Scientist: The target is a bacterial Trm112 family protein: MERVDPELVEILVCPKTRENVELASVEIVEKINQAISAKRIRNVDDQPVTEALQDGLIRDDGKIIYPIRDCIPVMLIGEGIPMDQLD

The starting antibody Fv, numbered sequentially along each chain, is: VH: EVKLDETGGGLVQPGRPMKLSCVASGFPFNSATENWVRQSPEKGLEWVAQIYIDGDDPETYYSDSVKGRFTISRDDSKSSVYLQMNNLRAEDMGIYYCTSKFKYSYYWGQGTLVTVSA VL: DVVMTQTPLSLPVSLGDQASISCRSSQSLKNYNGNDMLHWYLQKPGQSPKLLIYKASTRASGVPDRFSGSGSGTDFTLKISRVEAEDLGVYFCSQTLDHPYTFGGGTKLEIK

This is the structural model for those sequences.
């Protein structure tokens, strides 16, 4: 399988708030990847995000997305990407 | 069966403090986000405060009307959330509800009445 | 702050009627994943609010299918296809997109 297991997504939560996460839409992943390629994206640790996302896990409130790379969710507080950077 | 039981309301003079408590059961409290919401005839339902986790540096939020006066806290070992209310004003009067968000459910307690005498 | 405006303020009905309640927000309630962070509650007399619909259109567990939610962005509607006596009370919309979370002023569903 080239994508993350949907059953795994159902049990994952935000590492900071424990709120549910869900798989981000294709549209949102494309928007983030466009902004990444334009060098406009930093993570919570204030590090540039330079690698495009395969997928993302967006928190239920929509405010933060966690990357999925090589079908592995990166569920670390500092790797979260604030979504308000897309404006 | 989910249950949220608020206590600590009553009559208080303006400028005085009061502490509300809420005890939860019937769901994983340590995986839920906790809020206080109040209801008055004049203003309807008003969100007051939110706390996401127990711990050393919990993420908390307050309405502007209570910032600096109210403090939300939680103790997951007791499945409890608290609201310390300082310098109470007449506009703080109302029924105070404890609410919990767990997954896609929003649970509400029965409320506790806070009356601030003139 | 996001202002939530409900109409009508009072909705008199006969049992068996269809009822429709509107909620409008001062800004879009769509989060970045495209979900509308708009929820509907019913407060029956003497009780606390109880969730009916979350994210605009999804019924909460145990809510009868005569309740449906629709709308997107800034305009939302709750419909009751055939009103029963147990449906009487005050309906509130609420948003959880941004702090402070805010509520509509309520719509009282009552017998004509």
């Amino acid at each position: 399988m080239e994508r993350v297991d949907p059953e795994l997504v159902e049990i994952l939560v935000c590492p900071k708030t424990r709120e549910n996460v869900e798989l981000a839409s294709v549209e949102i992943v494309e928007k983030i990847n466009q902004a990444i390629s334009a060098k406009r994206i930093r993570n919570v640790d204030d590090q540039p995000v330079t690698e495009a996302l395969q997928d993302g896990l967006i928190r239920d409130d929509g405010k933060i997305i966690y990357p999925i790379r090589d079908c592995i969710p990166v569920m670390l507080i500092g790797e979260g990407i604030p979504m308000d950077q897309l404006d | 069966e989910v249950k949220l039981d608020e206590t600590g309301g009553g009559l208080v003079q303006p400028g005085r403090p009061m502490k509300l408590s809420c005890v939860a059961s019937g769901f994983p409290f340590n995986s839920a986000t906790e809020n206080w919401v109040r209801q008055s005839p004049e203003k309807g339902l008003e969100w007051v405060a939110q706390i996401y986790i127990d711990g050393d540096d919990p993420e908390t939020y307050y309405s502007d009307s209570v910032k600096g006066r109210f403090t939300i806290s939680r103790d997951d070992s007791k499945s409890s959330v608290y609201l310390q209310m300082n310098n109470l004003r007449a506009e703080d009067m109302g029924i105070y509800y404890c609410t919990s968000k767990f997954k896609y459910s929003y649970y509400w307690g029965q409320g506790t009445l806070v009356t601030v005498s003139a | 702050d996001v202002v939530m405006t409900q109409t009508p303020l009072s909705l008199p009905v006969s049992l068996g009627d269809q009822a429709s309640i509107s909620c409008r927000s001062s800004q879009s309630l769509k989060n970045y994943n495209g979900n509308d962070m708009l929820h509907w509650y019913l407060q029956k007399p003497g009780q606390s609010p109880k969730l009916l619909i979350y994210k605009a259109s999804t019924r909460a567990s145990g809510v009868p299918d005569r309740f449906s939610g629709s709308g997107s962005g800034t305009d939302f509607t709750l419909k009751i296809s055939r009103v029963e006596a147990e449906d009487l009370g005050v309906y509130f919309c609420s948003q959880t997109l941004d702090h402070p979370y805010t509520f509509g002023g309520g719509t009282k569903l009552e017998i004509k």

Colleague: All structures and binding effects here are predictions, so experiments might show something different.

Scientist: How does light Y32N affect recognition of the target?

Colleague: Predicted recognition suffers. In the parent, this CDR-L1 tyrosine rests against target G62, M83 and D84 and hydrogen-bonds to D87. Asparagine probably cannot cover that patch, though the mutant has no reliable pose to inspect.

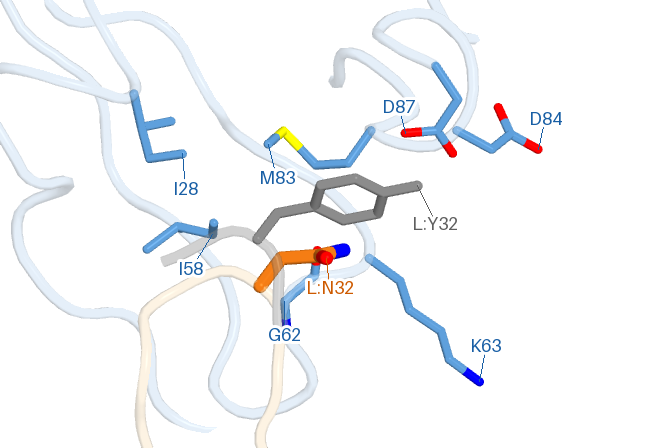
Light Y32N near target G62, M83, D84 and D87, with the old side chain gray, the new one orange and target residues blue. Throughout, dashed lines are the polar contacts of just the one model drawn; the text follows the consensus of the predictions, so the two can differ.

Scientist: Does heavy K103Q + light Y32R + light N33D gain affinity?

Colleague: No, modelled affinity falls sharply, and the binder cannot be placed with confidence. Heavy K103 only grazes target N20, but light N33 hydrogen-bonds to target E22 and the S25 backbone. Aspartate there might repel E22, compounding the loss of the light Y32 ring.

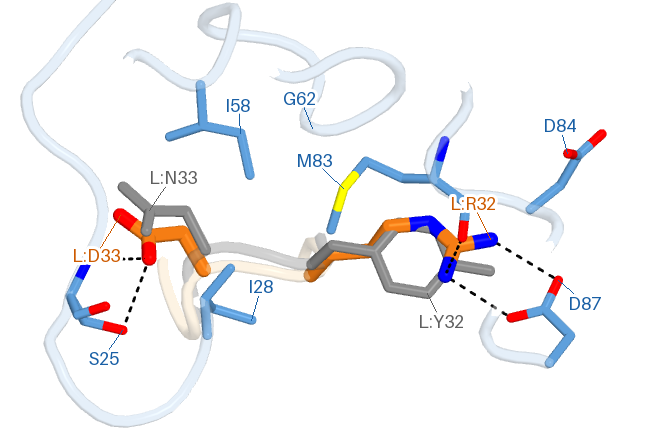
Light Y32R + light N33D near target S25, I28, I58, M83 and D87.

Scientist: Is binding lost with heavy K103R + heavy Y104R + light K30L?

Colleague: No, predicted binding strengthens, and this becomes the parent. Both CDR-H3 positions go from glancing contacts to engaging target E10: heavy R103 hydrogen-bonds to its backbone and heavy R104 forms a salt bridge. Light Y54 and K55 also gain hydrogen bonds to target D60, while light position 30 has no lasting contact either way. Arginine's reach and charge plausibly help, but no substitution is isolated.

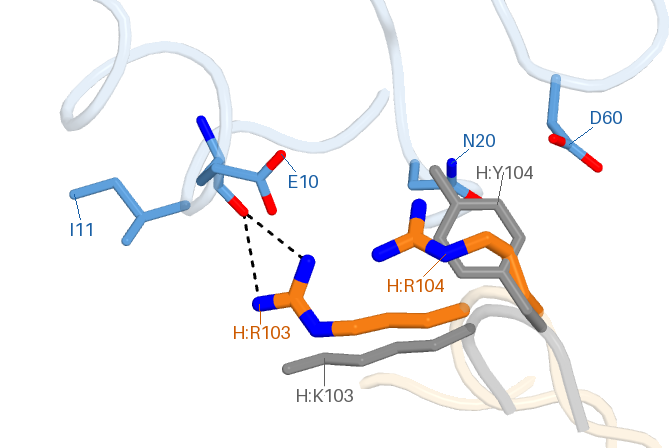
Heavy K103R + heavy Y104R near target E10, N20 and D60.

Scientist: What does heavy K101Y + light Y54E + light D98G do to recognition?

Colleague: It is predicted to suffer badly, with no dependable pose. The parent's salt bridges from heavy K101 to target D60 and from light D98 to target K63 become impossible. Glutamate also replaces a hydrogen-bond partner of target D60 with a like charge, which probably repels it.

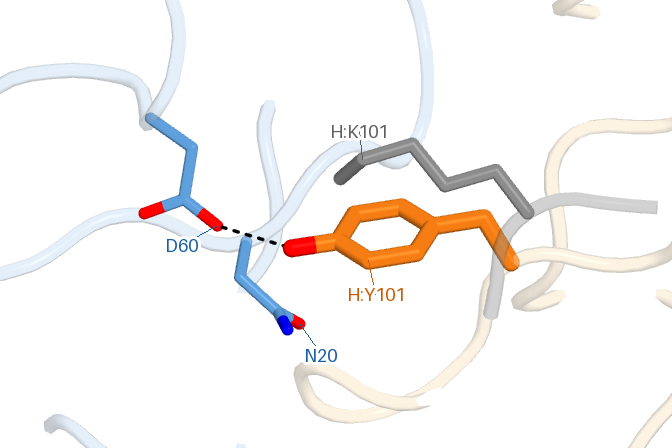
Heavy K101Y near target N20 and D60.

Scientist: Is light N31I a gain-of-affinity substitution?

Colleague: Yes, computed affinity improves, and it is carried forward. Isoleucine gives up a hydrogen bond to the target D60 backbone but still lies against D61 and G62. Its neighbour, light Y32, trades contact with target G62 and D84 for I28 and L86. That more hydrophobic seat may outweigh the lost bond.

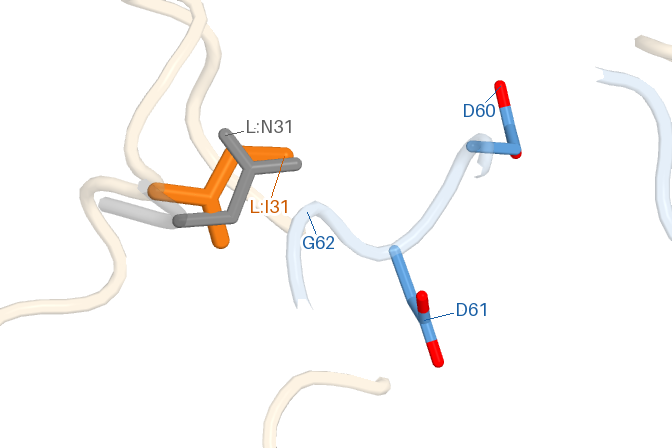
Light N31I near target D60, D61 and G62.

Scientist: Is binding lost with heavy I53V + light I31Y + light Y54N?

Colleague: Yes, predicted binding declines steeply, and the pose is uncertain. Tyrosine may be too bulky beside target D61 and G62. The other substitutions shorten heavy I53, which touches target R18, and light Y54, a framework residue bonded to target D60. Any of the three could contribute.

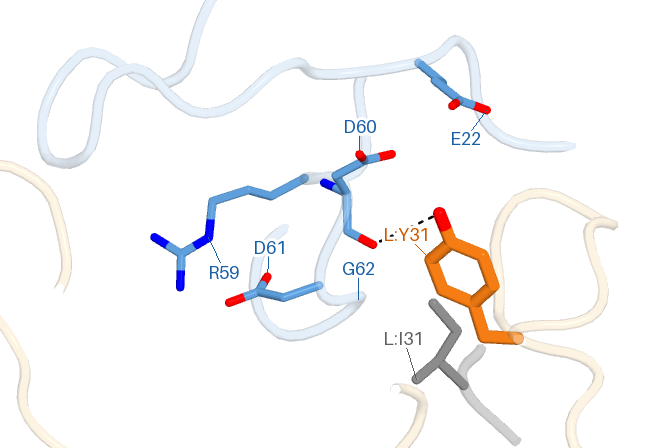
Light I31Y near target D60, D61 and G62.

Scientist: Could you help me understand the effect of light Y32S on recognition?

Colleague: Modelled recognition suffers greatly, and no clear pose emerges. Serine keeps a hydroxyl, but is presumably too short to span target I28, M83 and L86 and reach D87 as tyrosine does.

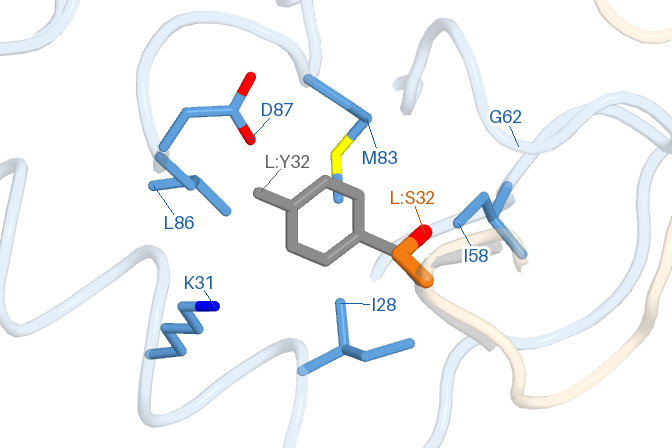
Light Y32S near target I28, M83, L86 and D87.

Scientist: Does heavy Y52I + heavy R103Y + light N33Y raise affinity?

Colleague: No, expected affinity is much lower, with no trustworthy pose. In the parent, light N33 hydrogen-bonds to target E22 and the L23 and S25 backbones, a snug arrangement that a ring would probably disrupt. The mutant also removes heavy R103's charge from target E10 and heavy Y52's ring from target T17.

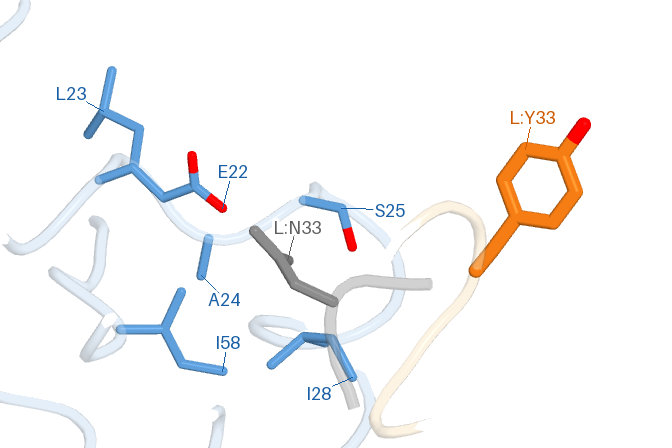
Light N33Y laid onto the parent's pose, near target E22, L23, S25 and I58.

Scientist: Does heavy I53M + light Y32R + light Y54R cost binding?

Colleague: Yes, predicted binding drops heavily, and the binder's placement is unresolved. Arginine might seem suited to target D87 and D60, but both tyrosines supply packing as well as hydrogen bonds, which charge may not replace. The effect of methionine near target R18 cannot be separated out.

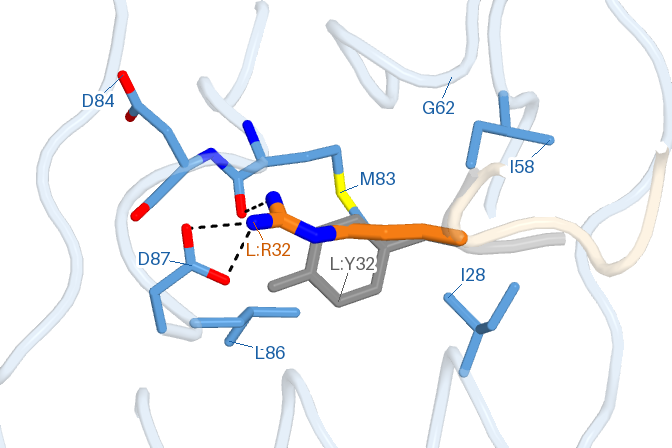
Light Y32R near target I28, M83, L86 and D87.

Scientist: How well does the binder recognise the target with light N35H?

Colleague: Predicted recognition improves, making this the parent. The CDR-L1 asparagine only brushes target E22, whereas histidine sits against it and forms a hydrogen bond. The larger polar side chain seems to close a gap.

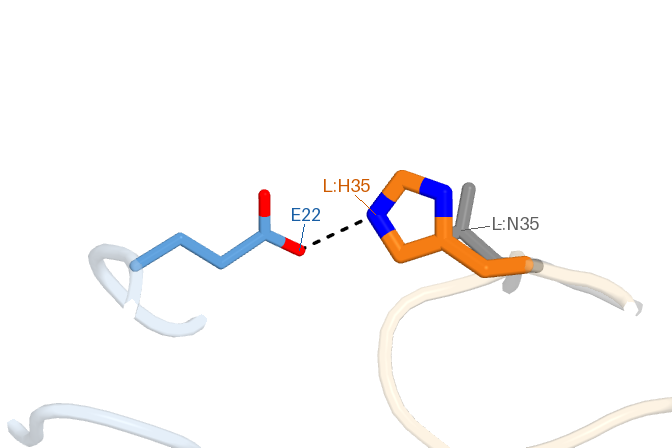
Light N35H beside target E22.

Scientist: Is affinity gained with heavy R104M + light Y32M + light N33L?

Colleague: No, computed affinity is greatly reduced, without a credible pose. These nonpolar side chains cannot reproduce heavy R104's salt bridge to target E10, light Y32's bonds to target D87 or light N33's network around target E22. Hydrophobic contact alone appears insufficient.

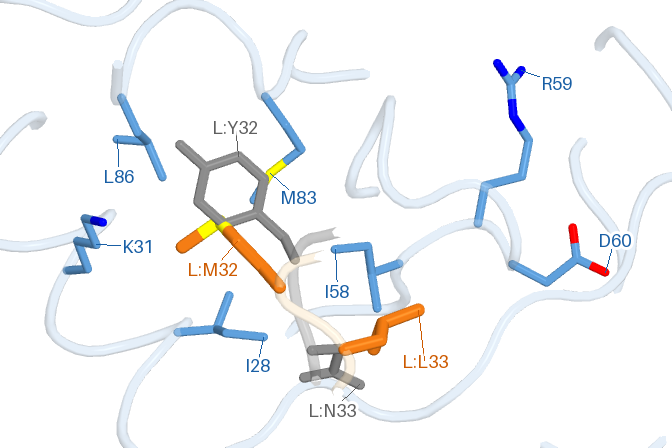
Light N33L + light Y32M near target I28, I58, M83 and L86.

Scientist: Is binding lost with light H35M?

Colleague: Yes, modelled binding declines. Methionine makes no stable contact, and light N33 loses its bonds to target E22 and L23 as well. Heavy R104 gains a salt bridge to target E22, apparently too little to compensate. Histidine may therefore help position the surrounding loop.

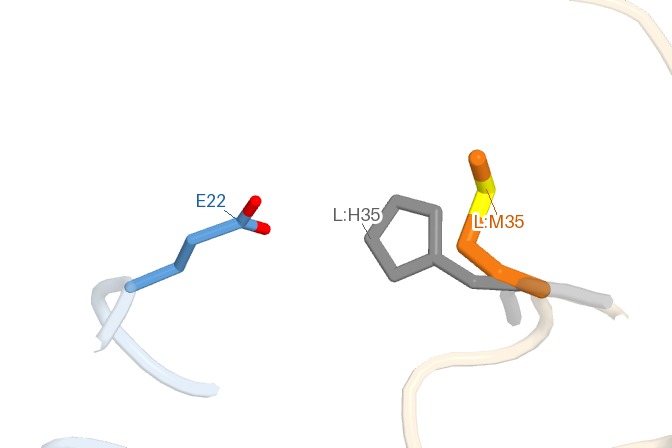
Light H35M beside target E22.

Scientist: I wonder how heavy N30D + heavy P58Y + heavy F102Y affects recognition.

Colleague: It is predicted to improve, and this becomes the parent. Heavy D30 keeps the same backbone hydrogen bond to target R18, and the other two positions have no persistent contact before or after, so their own contacts don't explain it. The benefit may be indirect: heavy D54 gains a salt bridge and heavy G55 a backbone hydrogen bond to target K16, although light I31 leaves target G62.

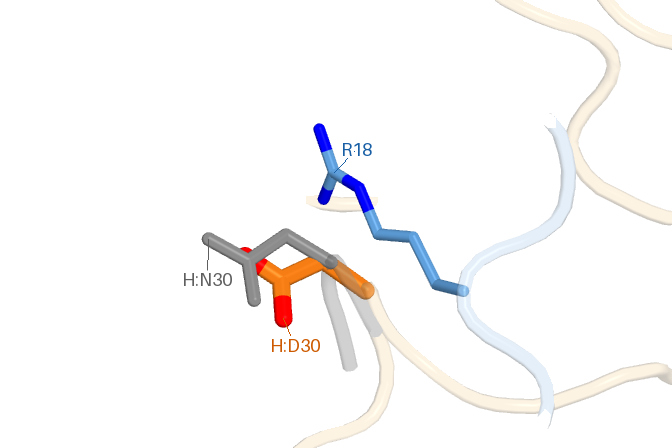
Heavy N30D beside target R18.

Scientist: Does heavy I53T + heavy G55D + light K55H increase affinity?

Colleague: No, predicted affinity falls a long way. Heavy T53 bonds to the target K16 backbone and heavy D55 pairs with target R18. However, light H55 merely touches target D60, losing lysine's salt bridge and hydrogen bond. Heavy D54, K101 and R103 also lose their bridges to target K16, D60 and E10, which likely outweighs the new contacts.

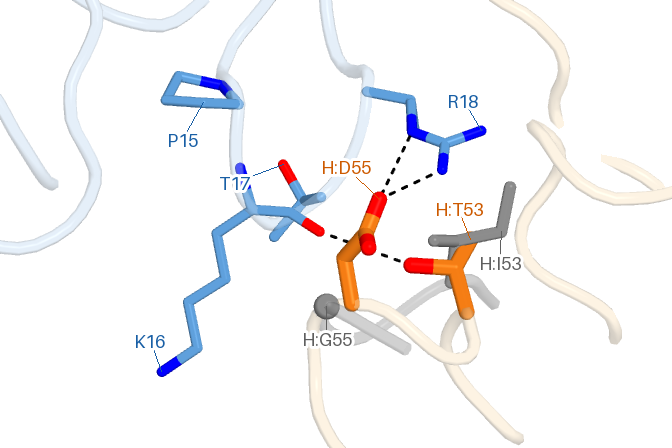
Heavy G55D + heavy I53T near target K16, T17 and R18.

Scientist: Does light Y32G lose binding?

Colleague: Yes, expected binding declines. Glycine only skims target I28 and I58, leaving nothing of the ring's packing or the bonds to target D87. The contacts don't explain why the penalty is milder than serine's, though the parents differ.

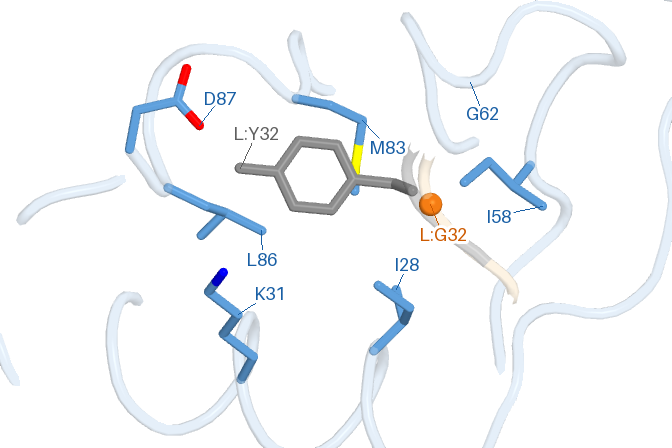
Light Y32G near target I28, I58, M83, L86 and D87.

Scientist: What happens to recognition with heavy R103Y + light Y54S + light L97T?

Colleague: Modelled recognition suffers. Heavy Y103 hydrogen-bonds to target E10 and touches N20, but cannot form a salt bridge. Light S54 no longer holds target D60, light K55 loses part of its grip there, and light T97 drops a faint contact with target K63. A new bridge from heavy D30 to target R18 seems not to offset this.

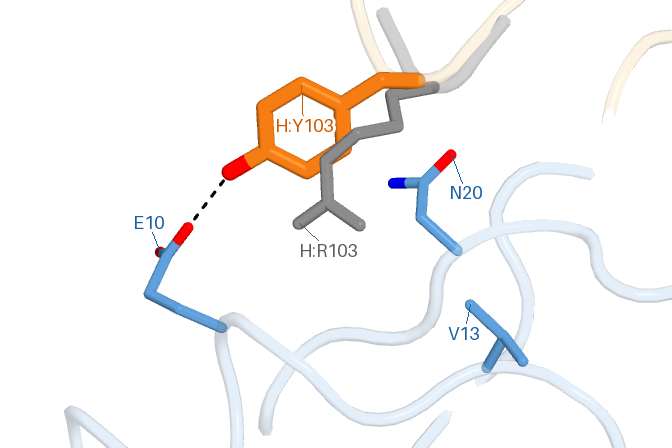
Heavy R103Y near target E10, V13 and N20.

Scientist: Which design is best overall?

Colleague: The one combining heavy N30D + P58Y + F102Y + K103R + Y104R with light K30L + N31I + N35H. It has a confidently modelled interface and is predicted to bind far better than the start: VH: EVKLDETGGGLVQPGRPMKLSCVASGFPFDSATENWVRQSPEKGLEWVAQIYIDGDDYETYYSDSVKGRFTISRDDSKSSVYLQMNNLRAEDMGIYYCTSKYRRSYYWGQGTLVTVSA VL: DVVMTQTPLSLPVSLGDQASISCRSSQSLLIYNGHDMLHWYLQKPGQSPKLLIYKASTRASGVPDRFSGSGSGTDFTLKISRVEAEDLGVYFCSQTLDHPYTFGGGTKLEIK

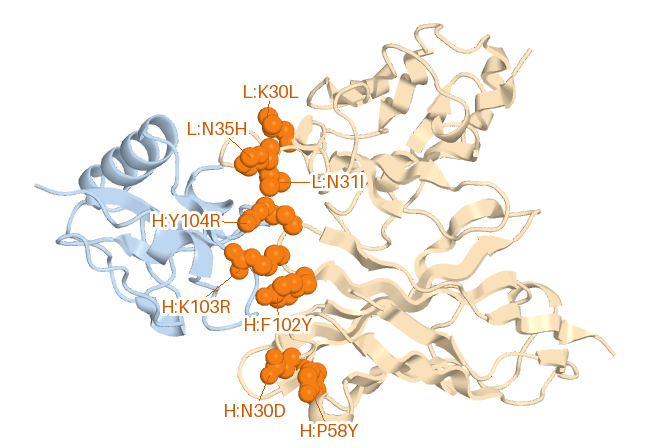
The final complex, with the target pale blue, the binder pale orange and side chains that differ from the start as orange spheres.

Scientist: So what does this target want from a binder?

Colleague: The predictions favor positive side chains at its acidic sites: heavy R103 and R104 at target E10, and heavy K101 and light K55 at target D60, supported by light Y54. In CDR-L1 they favor isoleucine at light 31, tyrosine at light 32 across target I28, M83 and L86, and hydrogen-bonding light N33 and H35 at target E22. Heavy D54 and the G55 backbone hold target K16.

They argue against shrinking light Y32 or making light H35 nonpolar. Less certainly, since those substitutions come in groups, they discourage bulky rings at light 31 or 33, replacing light Y54, and trading established salt bridges for new contacts elsewhere.